# Substitutions in a minibinder against a Bacillota phosphoesterase

The target is a phosphoesterase from Bacillota.

Target sequence: MRIGITGDTHGSAQAIRRILQQTPPIELWLHTGDYAADANRLHDATGIKTVRVRGNCDLLDDGSKFDEYLEIEGYKIWLTHGHRYIERNVQADLGYWAKQLGQDIVVFGHTHVPMAEYYAETLLVNPGSPSRPRGGSEPCFAVLTLQAGQTPQVEFFKV

Starting minibinder: MARFDGLSESEALAFVRRELRRRAPGMSLNEKYAIEDFVLQQVSPDGSPYIQRRDIRTIEDLRRRLDRFVAAHEERRRQ

Here is the predicted structure of the unmutated complex.
Amino acid sequence: MRIGITGDTHGSAQAIRRILQQTPPIELWLHTGDYAADANRLHDATGIKTVRVRGNCDLLDDGSKFDEYLEIEGYKIWLTHGHRYIERNVQADLGYWAKQLGQDIVVFGHTHVPMAEYYAETLLVNPGSPSRPRGGSEPCFAVLTLQAGQTPQVEFFKV
Amino acid sequence: MARFDGLSESEALAFVRRELRRRAPGMSLNEKYAIEDFVLQQVSPDGSPYIQRRDIRTIEDLRRRLDRFVAAHEERRRQ
């Protein structure tokens, strides 16, 4: 199953259009927040199911939750912006909570820096930002490919 | 609509709040909210084909999960 991941889009309709021009076929979109409302543009343009969470800049309550918990191809996925959990060290703090919550994969945002790495048995995935990249990264998004019994694959796409 | 064997959301939340107050009074509000939000999603009806299946169906399930949260909280504070 191919899962598109973006976040920290910060109201940029152009960033969403660029994502849709560069993306391979996607069955599900995940949006990490900032702004959760940008996920509406993904759904409106594609008709593809989109799951979103609130970020630290999502001040209006639109009914979006701060955390979503998914199960796809036998993998437990925690979708979060991350801002409520990251205190001192991104990997260690998210790894701690993923273990406590019993999650295999953390899909998060907040830092605007792409990441695809393991902390212990937990895969940490940050799509970066397609509109406001940080840490010298390029504007990008991610695609997570899951298949039961196979190692998760993460690929980044420049926009 | 058939009710699940076990907890309503209000029962689960009340139990979690009471146990965390009693057993982990030093736990931060952010930690408490994270545990509460997770538990509520575990006891709520499924709303999507991709939402995780409910693993917390009884008070005993909830108590076992809370024991893990409290133990991890205590261990982290010692380090």

All binding effects described here come from computed structures, and neither the structures nor the outcomes are measured.

## Alanine 34 to valine, aspartate 37 to serine

Problem: In the binder's second helix, Ala34 touches target Tyr85 and Trp97, while Asp37 forms a salt bridge with target Arg84 but lies near target Asp67. What happens to binding with valine at 34 and serine at 37?

Solution: Predicted binding increases greatly, and this mutant becomes the template for further substitutions. Val34 additionally reaches target Trp78 and Leu101, and Ser37 hydrogen-bonds to target Asp67 and Tyr69. Fuller hydrophobic packing and relief of charge repulsion may both contribute.

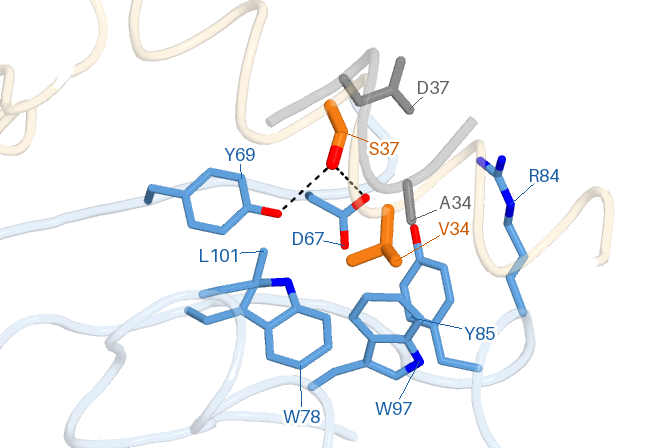
Alanine 34 to valine and aspartate 37 to serine, with old side chains gray, new ones orange and target residues, including Asp67 and Trp97, blue. Only one of the repeated predictions is pictured each time, with dashes for its possible hydrogen bonds; the discussion ignores those that don't recur across predictions.

## Leucine 7 to isoleucine, asparagine 30 to serine

Problem: Binder loop residue Leu7 has no lasting target contact, while Asn30 in helix 2 touches target Arg84 and hydrogen-bonds to its backbone. How does a mutant with Ile7 and Ser30 stack up against the template?

Solution: Behind it, in the prediction. Ile7 finds no partner. Ser30 keeps the backbone bond and adds one to target Glu87, but loses the packing against Arg84, a possible cost.

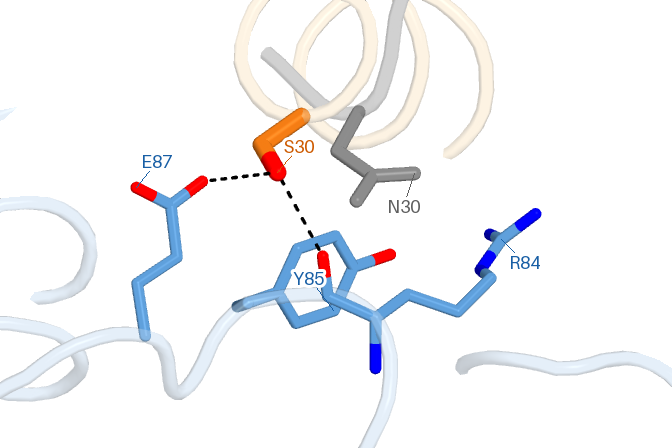
Asparagine 30 to serine, beside target Arg84, Tyr85 and Glu87.

## Serine 48 to asparagine

Problem: Binder loop residue Ser48 hydrogen-bonds to target Glu68. Is binding impaired by asparagine here?

Solution: Not at all; predicted binding is enhanced, and this becomes the template. Asn48 keeps that bond, touches target Val51 and bonds to the backbone of target Tyr69, so its longer reach probably helps. The binder also shifts, bringing its Phe38 against target Trp78, Tyr85 and Trp97 while its Asn30 and Glu31 lose contacts.

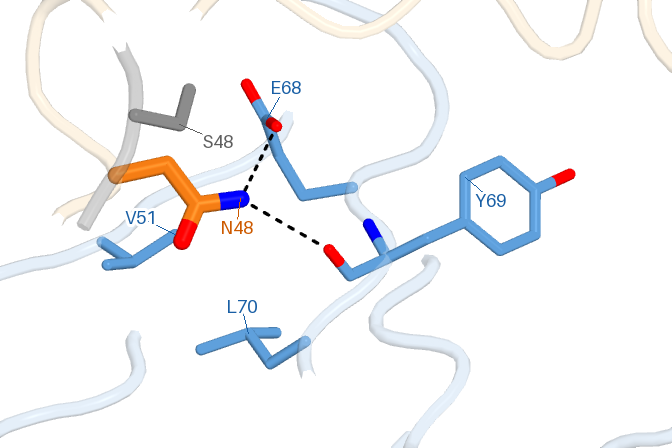
Serine 48 to asparagine, beside target Val51, Glu68 and Tyr69.

## Arginine 53 to proline

Problem: Binder loop residue Arg53 has no consistent target partner. True or false: a proline mutant would outperform the template.

Solution: False, it is predicted to underperform. Pro53 touches target Glu71, but the binder shifts, regaining its Asn30 and Glu31 contacts and losing Phe38's new aromatic ones. Proline's rigid backbone may suit this loop poorly.

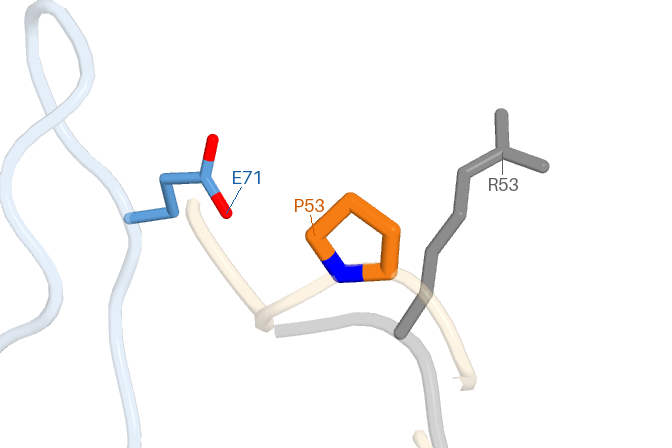
Arginine 53 to proline, beside target Glu71.

## Alanine 2 to serine, asparagine 30 to serine, tyrosine 33 to aspartate

Problem: The binder's Ala2, in a loop, and Asn30 lack stable target contacts, while Tyr33 in helix 2 makes a backbone hydrogen bond with target Arg84. Is introducing Ser2, Ser30 and Asp33 harmful or helpful?

Solution: Very harmful, according to the prediction. The mutant cannot be placed reliably on the target, so contacts offer no explanation and no single substitution can be blamed.

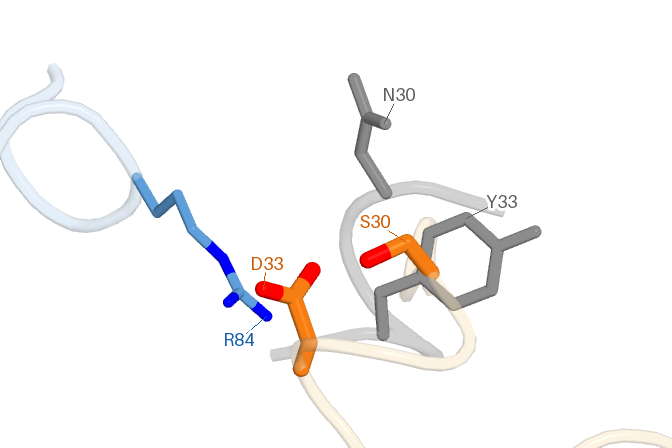
Tyrosine 33 to aspartate and asparagine 30 to serine, overlaid on the template's pose near target Arg84.

## Valine 43 to tyrosine, glutamine 52 to serine

Problem: Binder Val43, in helix 2, touches target Tyr69. Binder loop residue Gln52 lies against target Tyr69, Leu70, Glu71 and Lys76, pairs backbones with Tyr69, and hydrogen-bonds to target Gln103 and the Leu70 and Ile77 backbones. What happens to binding with Tyr43 and Ser52?

Solution: Computed binding decreases sharply. Tyr43 makes no lasting contact. Ser52 retains the backbone pairing and some packing, but seems too short for glutamine's other hydrogen bonds. Either loss could matter.

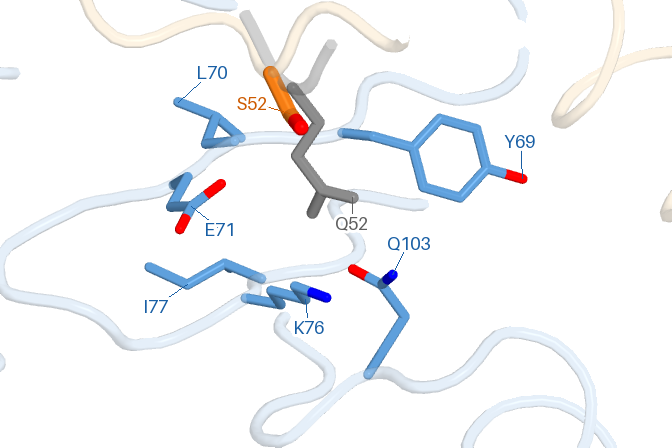
Glutamine 52 to serine, beside target Leu70, Ile77 and Gln103.

## Serine 44 to valine

Problem: Binder loop residue Ser44 only grazes target Lys65 and Glu68. How does a valine mutant compare with the template?

Solution: It falls behind in predicted binding. Val44 just brushes Lys65, and the binder shifts, taking its Phe38 off target Trp78, Tyr85 and Trp97. A branched side chain may disturb the loop, though the local contacts explain little.

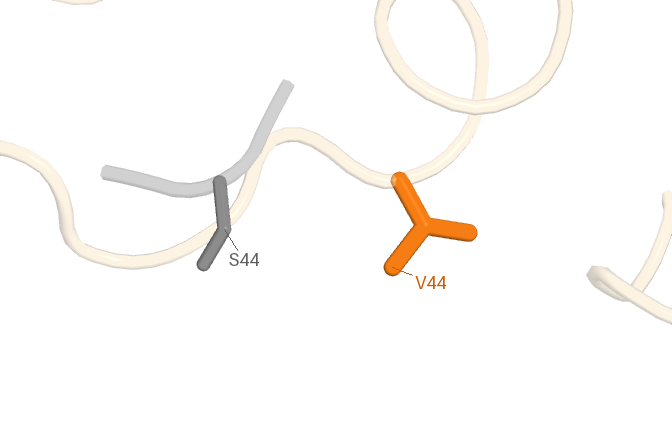
Serine 44 to valine, with the template overlaid on the mutant's pose and no target residue close enough to draw.

## Valine 43 to leucine, tyrosine 50 to valine

Problem: Binder Val43 touches target Tyr69. Binder loop residue Tyr50 rests on target Met1, Leu28, Leu70 and Ile72 and pairs backbones with target Glu71. Is binding impaired by Leu43 and Val50?

Solution: Yes, modelled binding is severely impaired. Leu43 loses Tyr69, Val50 retains only Leu70 and Ile72, and the binder shifts. Valine is probably too small to cover this hydrophobic patch, although the two substitutions are not separated here.

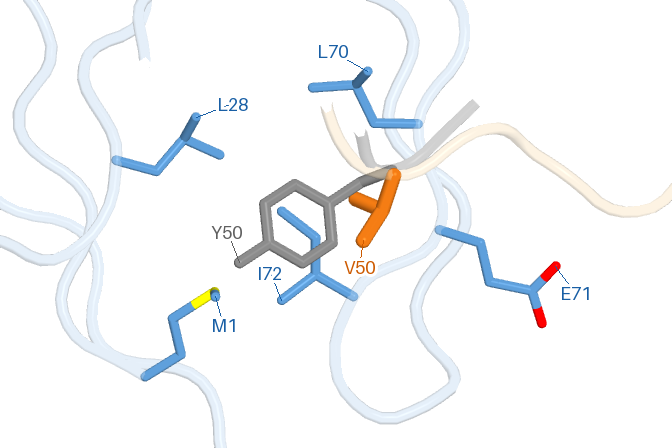
Tyrosine 50 to valine, beside target Met1, Leu28, Leu70 and Ile72.

## Glutamine 52 to histidine, histidine 73 to lysine

Problem: Binder Gln52 hydrogen-bonds to target Tyr69, Leu70, Ile77 and Gln103, while binder His73, in helix 3, skims target Trp97. True or false: a mutant with His52 and Lys73 would outperform the template.

Solution: False, it is expected to underperform badly. The binder shifts, and its Lys73 gains a backbone hydrogen bond with target Tyr96. His52 keeps some packing but no hydrogen bonds, suggesting that its ring cannot stand in for glutamine's flexible amide.

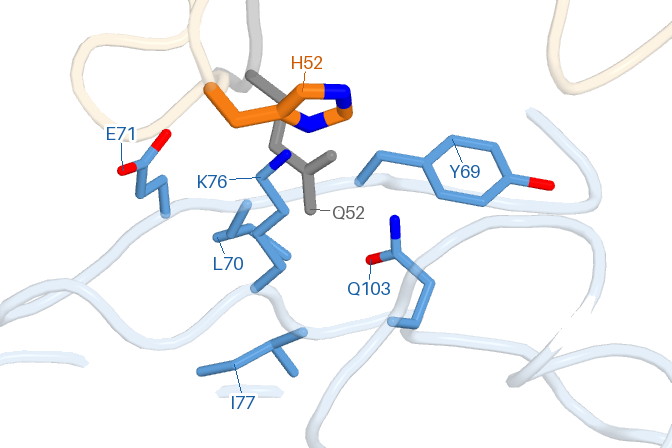
Glutamine 52 to histidine, beside target Tyr69, Leu70, Ile77 and Gln103.

## Arginine 68 to valine

Problem: Binder Arg68, in helix 3, has only a glancing contact with target Gln100. Is valine here harmful or helpful?

Solution: Harmful, the prediction suggests. Val68 makes the same marginal contact, which leaves the result unexplained. The binder shifts and its Phe38 loses aromatic partners, perhaps indirectly because valine favors helices less than arginine does.

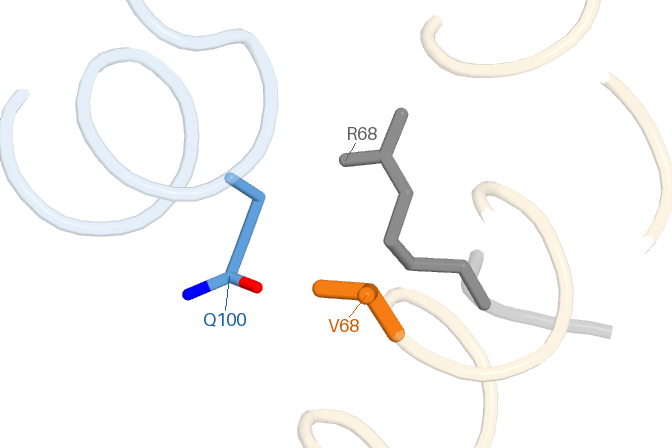
Arginine 68 to valine, beside target Gln100.

## Valine 43 to leucine

Problem: Binder Val43 sits against target Tyr69. What happens to binding when leucine here is the only substitution?

Solution: Predicted binding decreases. Leu43 loses the contact and the binder shifts. Tyrosine at 43 also loses it, so the position seems to suit compact valine better than larger side chains.

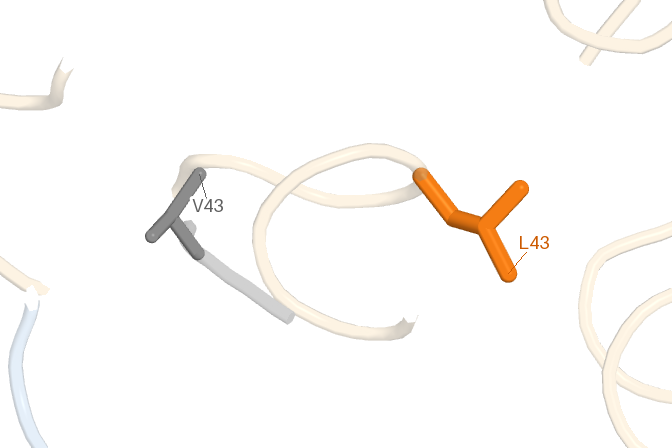
Valine 43 to leucine, with the template overlaid on the mutant's pose and no target residue close enough to draw.

## Tyrosine 50 to arginine

Problem: Binder Tyr50 covers target Met1, Leu28, Leu70 and Ile72. How does an arginine mutant stack up against the template?

Solution: Far behind it in computed binding. Arg50 keeps the backbone bond with target Glu71 but otherwise touches only Met1, and binder Asn48 loses its contacts too. A charged side chain probably fits this nonpolar patch poorly and unsettles the neighboring loop.

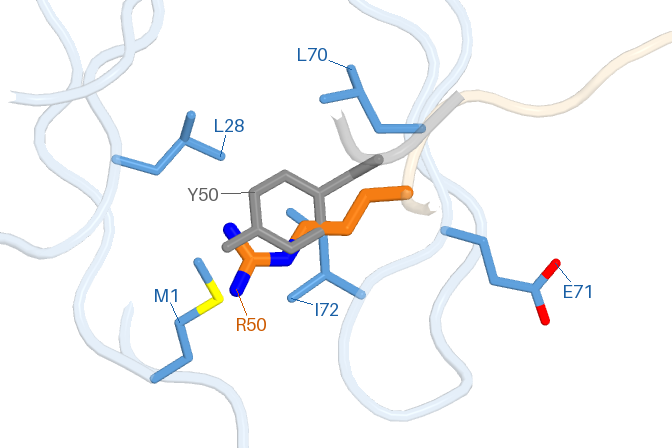
Tyrosine 50 to arginine, beside target Met1, Leu28, Leu70 and Ile72.

## Asparagine 30 to serine, tyrosine 33 to aspartate, glycine 47 to serine

Problem: Binder Asn30 has no stable partner, binder Tyr33 makes a backbone hydrogen bond with target Arg84, and binder loop residue Gly47 grazes target Thr50 and Val51. Is binding impaired by Ser30, Asp33 and Ser47?

Solution: No, it is predicted to be enhanced, and all three enter the template. Ser30 hydrogen-bonds to target Glu87, Asp33 forms a salt bridge with target Arg84, and Ser47 touches target Lys65 and bonds to target Glu68. The binder shifts, trading aromatic contacts at its Phe38 for packing at its Glu31 and Val34.

The added polar pairings plausibly help. Yet Ser30 and Asp33 fare very poorly when combined with Ser2 and the original Gly47, so any benefit appears to depend on context.

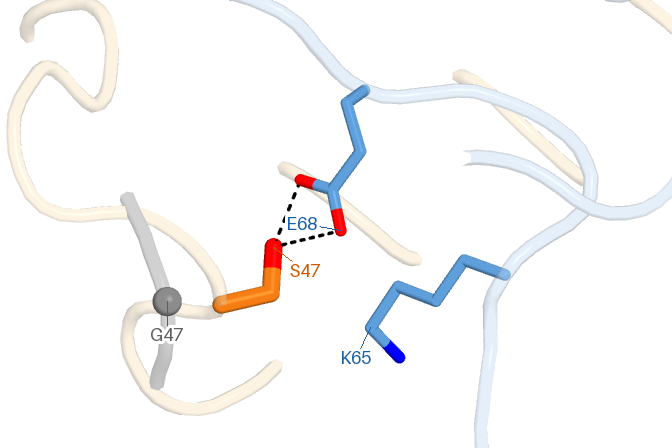
Glycine 47 to serine near target Lys65 and Glu68, with the earlier binder overlaid on the mutant's pose.

## Glutamine 52 to methionine, arginine 65 to threonine, arginine 76 to tryptophan

Problem: Binder Gln52 bonds to target Tyr69, Leu70, Ile77 and Gln103. In binder helix 3, Arg65 bonds to the backbone of target Gln100, and Arg76 forms a salt bridge with target Asp93 and touches target Tyr96. True or false: a mutant with Met52, Thr65 and Trp76 would outperform the template.

Solution: False, it is predicted to do far worse. No dependable bound arrangement emerges, so its contacts are unknown. Lost polar interactions are a plausible cause, but any of the substitutions could be responsible.

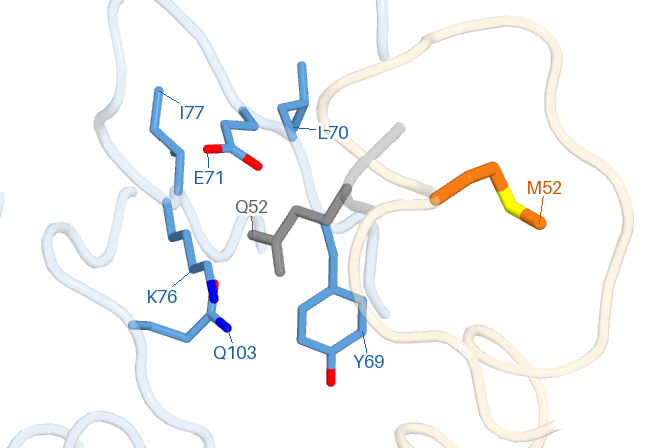
Glutamine 52 to methionine, overlaid on the template's pose near target Leu70, Ile77 and Gln103.

## Serine 47 to proline, tyrosine 50 to glutamate, isoleucine 51 to threonine

Problem: In the binder's loop, Ser47 contacts target Lys65 and Glu68, Tyr50 covers the hydrophobic patch, and Ile51 brushes target Tyr69. Is introducing Pro47, Glu50 and Thr51 harmful or helpful?

Solution: Very harmful, as modelled. Glu50 gains a salt bridge with target Lys49 but leaves the patch, Pro47 has no steady partner, and Thr51 stays peripheral. Binder Asn48 also loses its hydrogen bonds. The new charge pairing apparently cannot offset these losses.

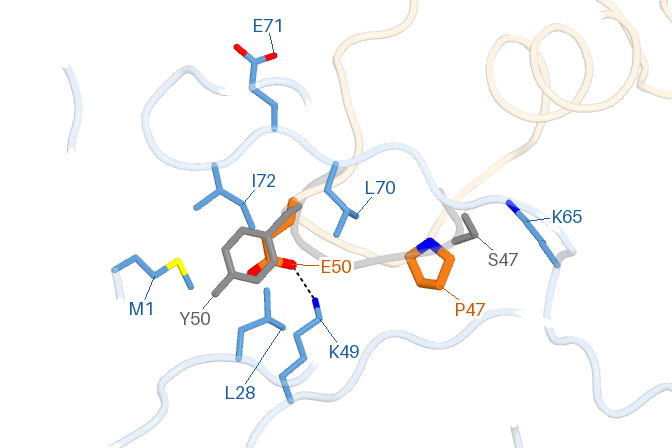
Tyrosine 50 to glutamate and serine 47 to proline, beside target Lys49, Lys65 and Leu70.

## Serine 47 to aspartate, tyrosine 50 to phenylalanine, alanine 72 to threonine

Problem: Binder Ser47 bonds to target Glu68, binder Tyr50 covers the hydrophobic patch, and binder Ala72, in helix 3, skims target Tyr96 and Gln100. What happens to binding with Asp47, Phe50 and Thr72?

Solution: Predicted binding drops steeply. Phe50 preserves tyrosine's contacts and Thr72 hydrogen-bonds to target Gln100, but Asp47 disengages and binder Asn48 loses its hydrogen bonds. Binder Asp46 now lies near target Glu68, so repulsion of the more acidic loop is one possible cause.

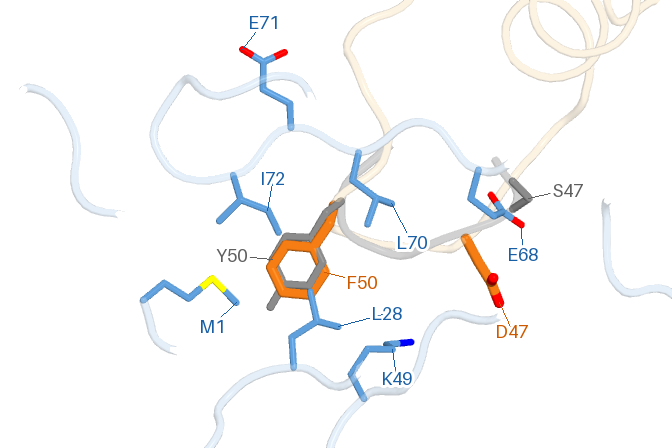
Tyrosine 50 to phenylalanine and serine 47 to aspartate, beside target Glu68, Leu70 and Ile72.

## Leucine 7 to isoleucine

Problem: Binder loop residue Leu7 makes no persistent target contact. How does a mutant with only isoleucine 7 compare with the template?

Solution: Roughly level in predicted binding, so the template keeps leucine. Ile7 also lacks a partner. This hints that Ser30 accounts for the earlier decline when the two are paired, although that template differs.

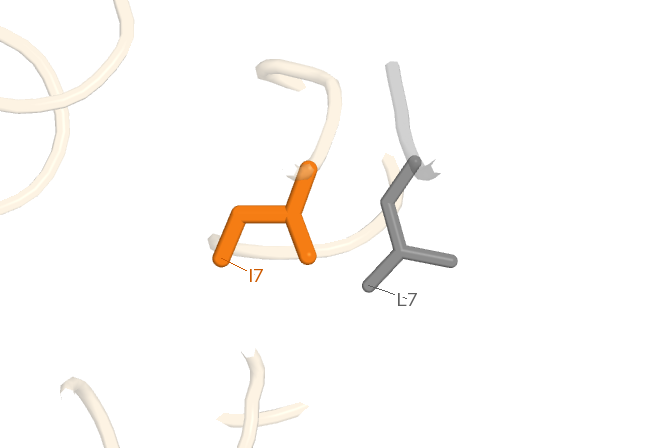
Leucine 7 to isoleucine, with no target residue close enough to draw.

## What the target wants from a binder

The best design carries alanine 34 to valine, aspartate 37 to serine, serine 48 to asparagine, asparagine 30 to serine, tyrosine 33 to aspartate and glycine 47 to serine. Its interface is confidently modelled, and its predicted binding is far better than the starting design's.

Final minibinder: MARFDGLSESEALAFVRRELRRRAPGMSLSEKDVIESFVLQQVSPDSNPYIQRRDIRTIEDLRRRLDRFVAAHEERRRQ

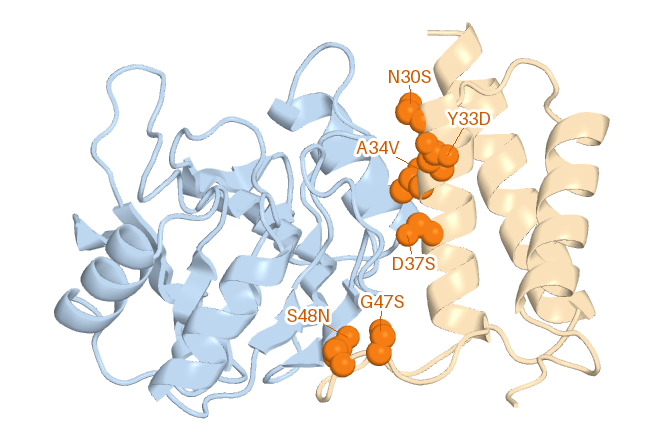
The final complex, with the target pale blue, the binder pale orange and substituted side chains as orange spheres.

The predictions favor a binder loop that follows the target strand from Glu68 to Ile72. Binder position 50 suits an aromatic ring covering target Met1, Leu28, Leu70 and Ile72. Position 52 suits glutamine, which reaches both backbone and side-chain partners; every mutant replacing it fares far worse, though each carries other substitutions. Neutral polar Ser47 and Asn48 in the binder hydrogen-bond to target Glu68.

On binder helix 2, the favored arrangement puts hydrophobic Val34, Ile35 and Phe38 against the surface formed by target Tyr69, Trp78, Tyr85, Trp97 and Leu101. Beside them, uncharged Ser37 faces target Asp67, acidic Asp33 meets target Arg84, and Ser30 bonds to target Glu87. Binder helix 3 adds Phe69 against target Trp97 and Leu101, with Arg65 and Arg76 reaching target Gln100 and Asp93.

The predictions argue against small or charged side chains at binder position 50, larger ones at 43, and probably negative charge near target Asp67 or Glu68. They also disfavor proline at 53 and valine at 44 or 68, positions that hardly contact the target yet can change how the whole binder sits.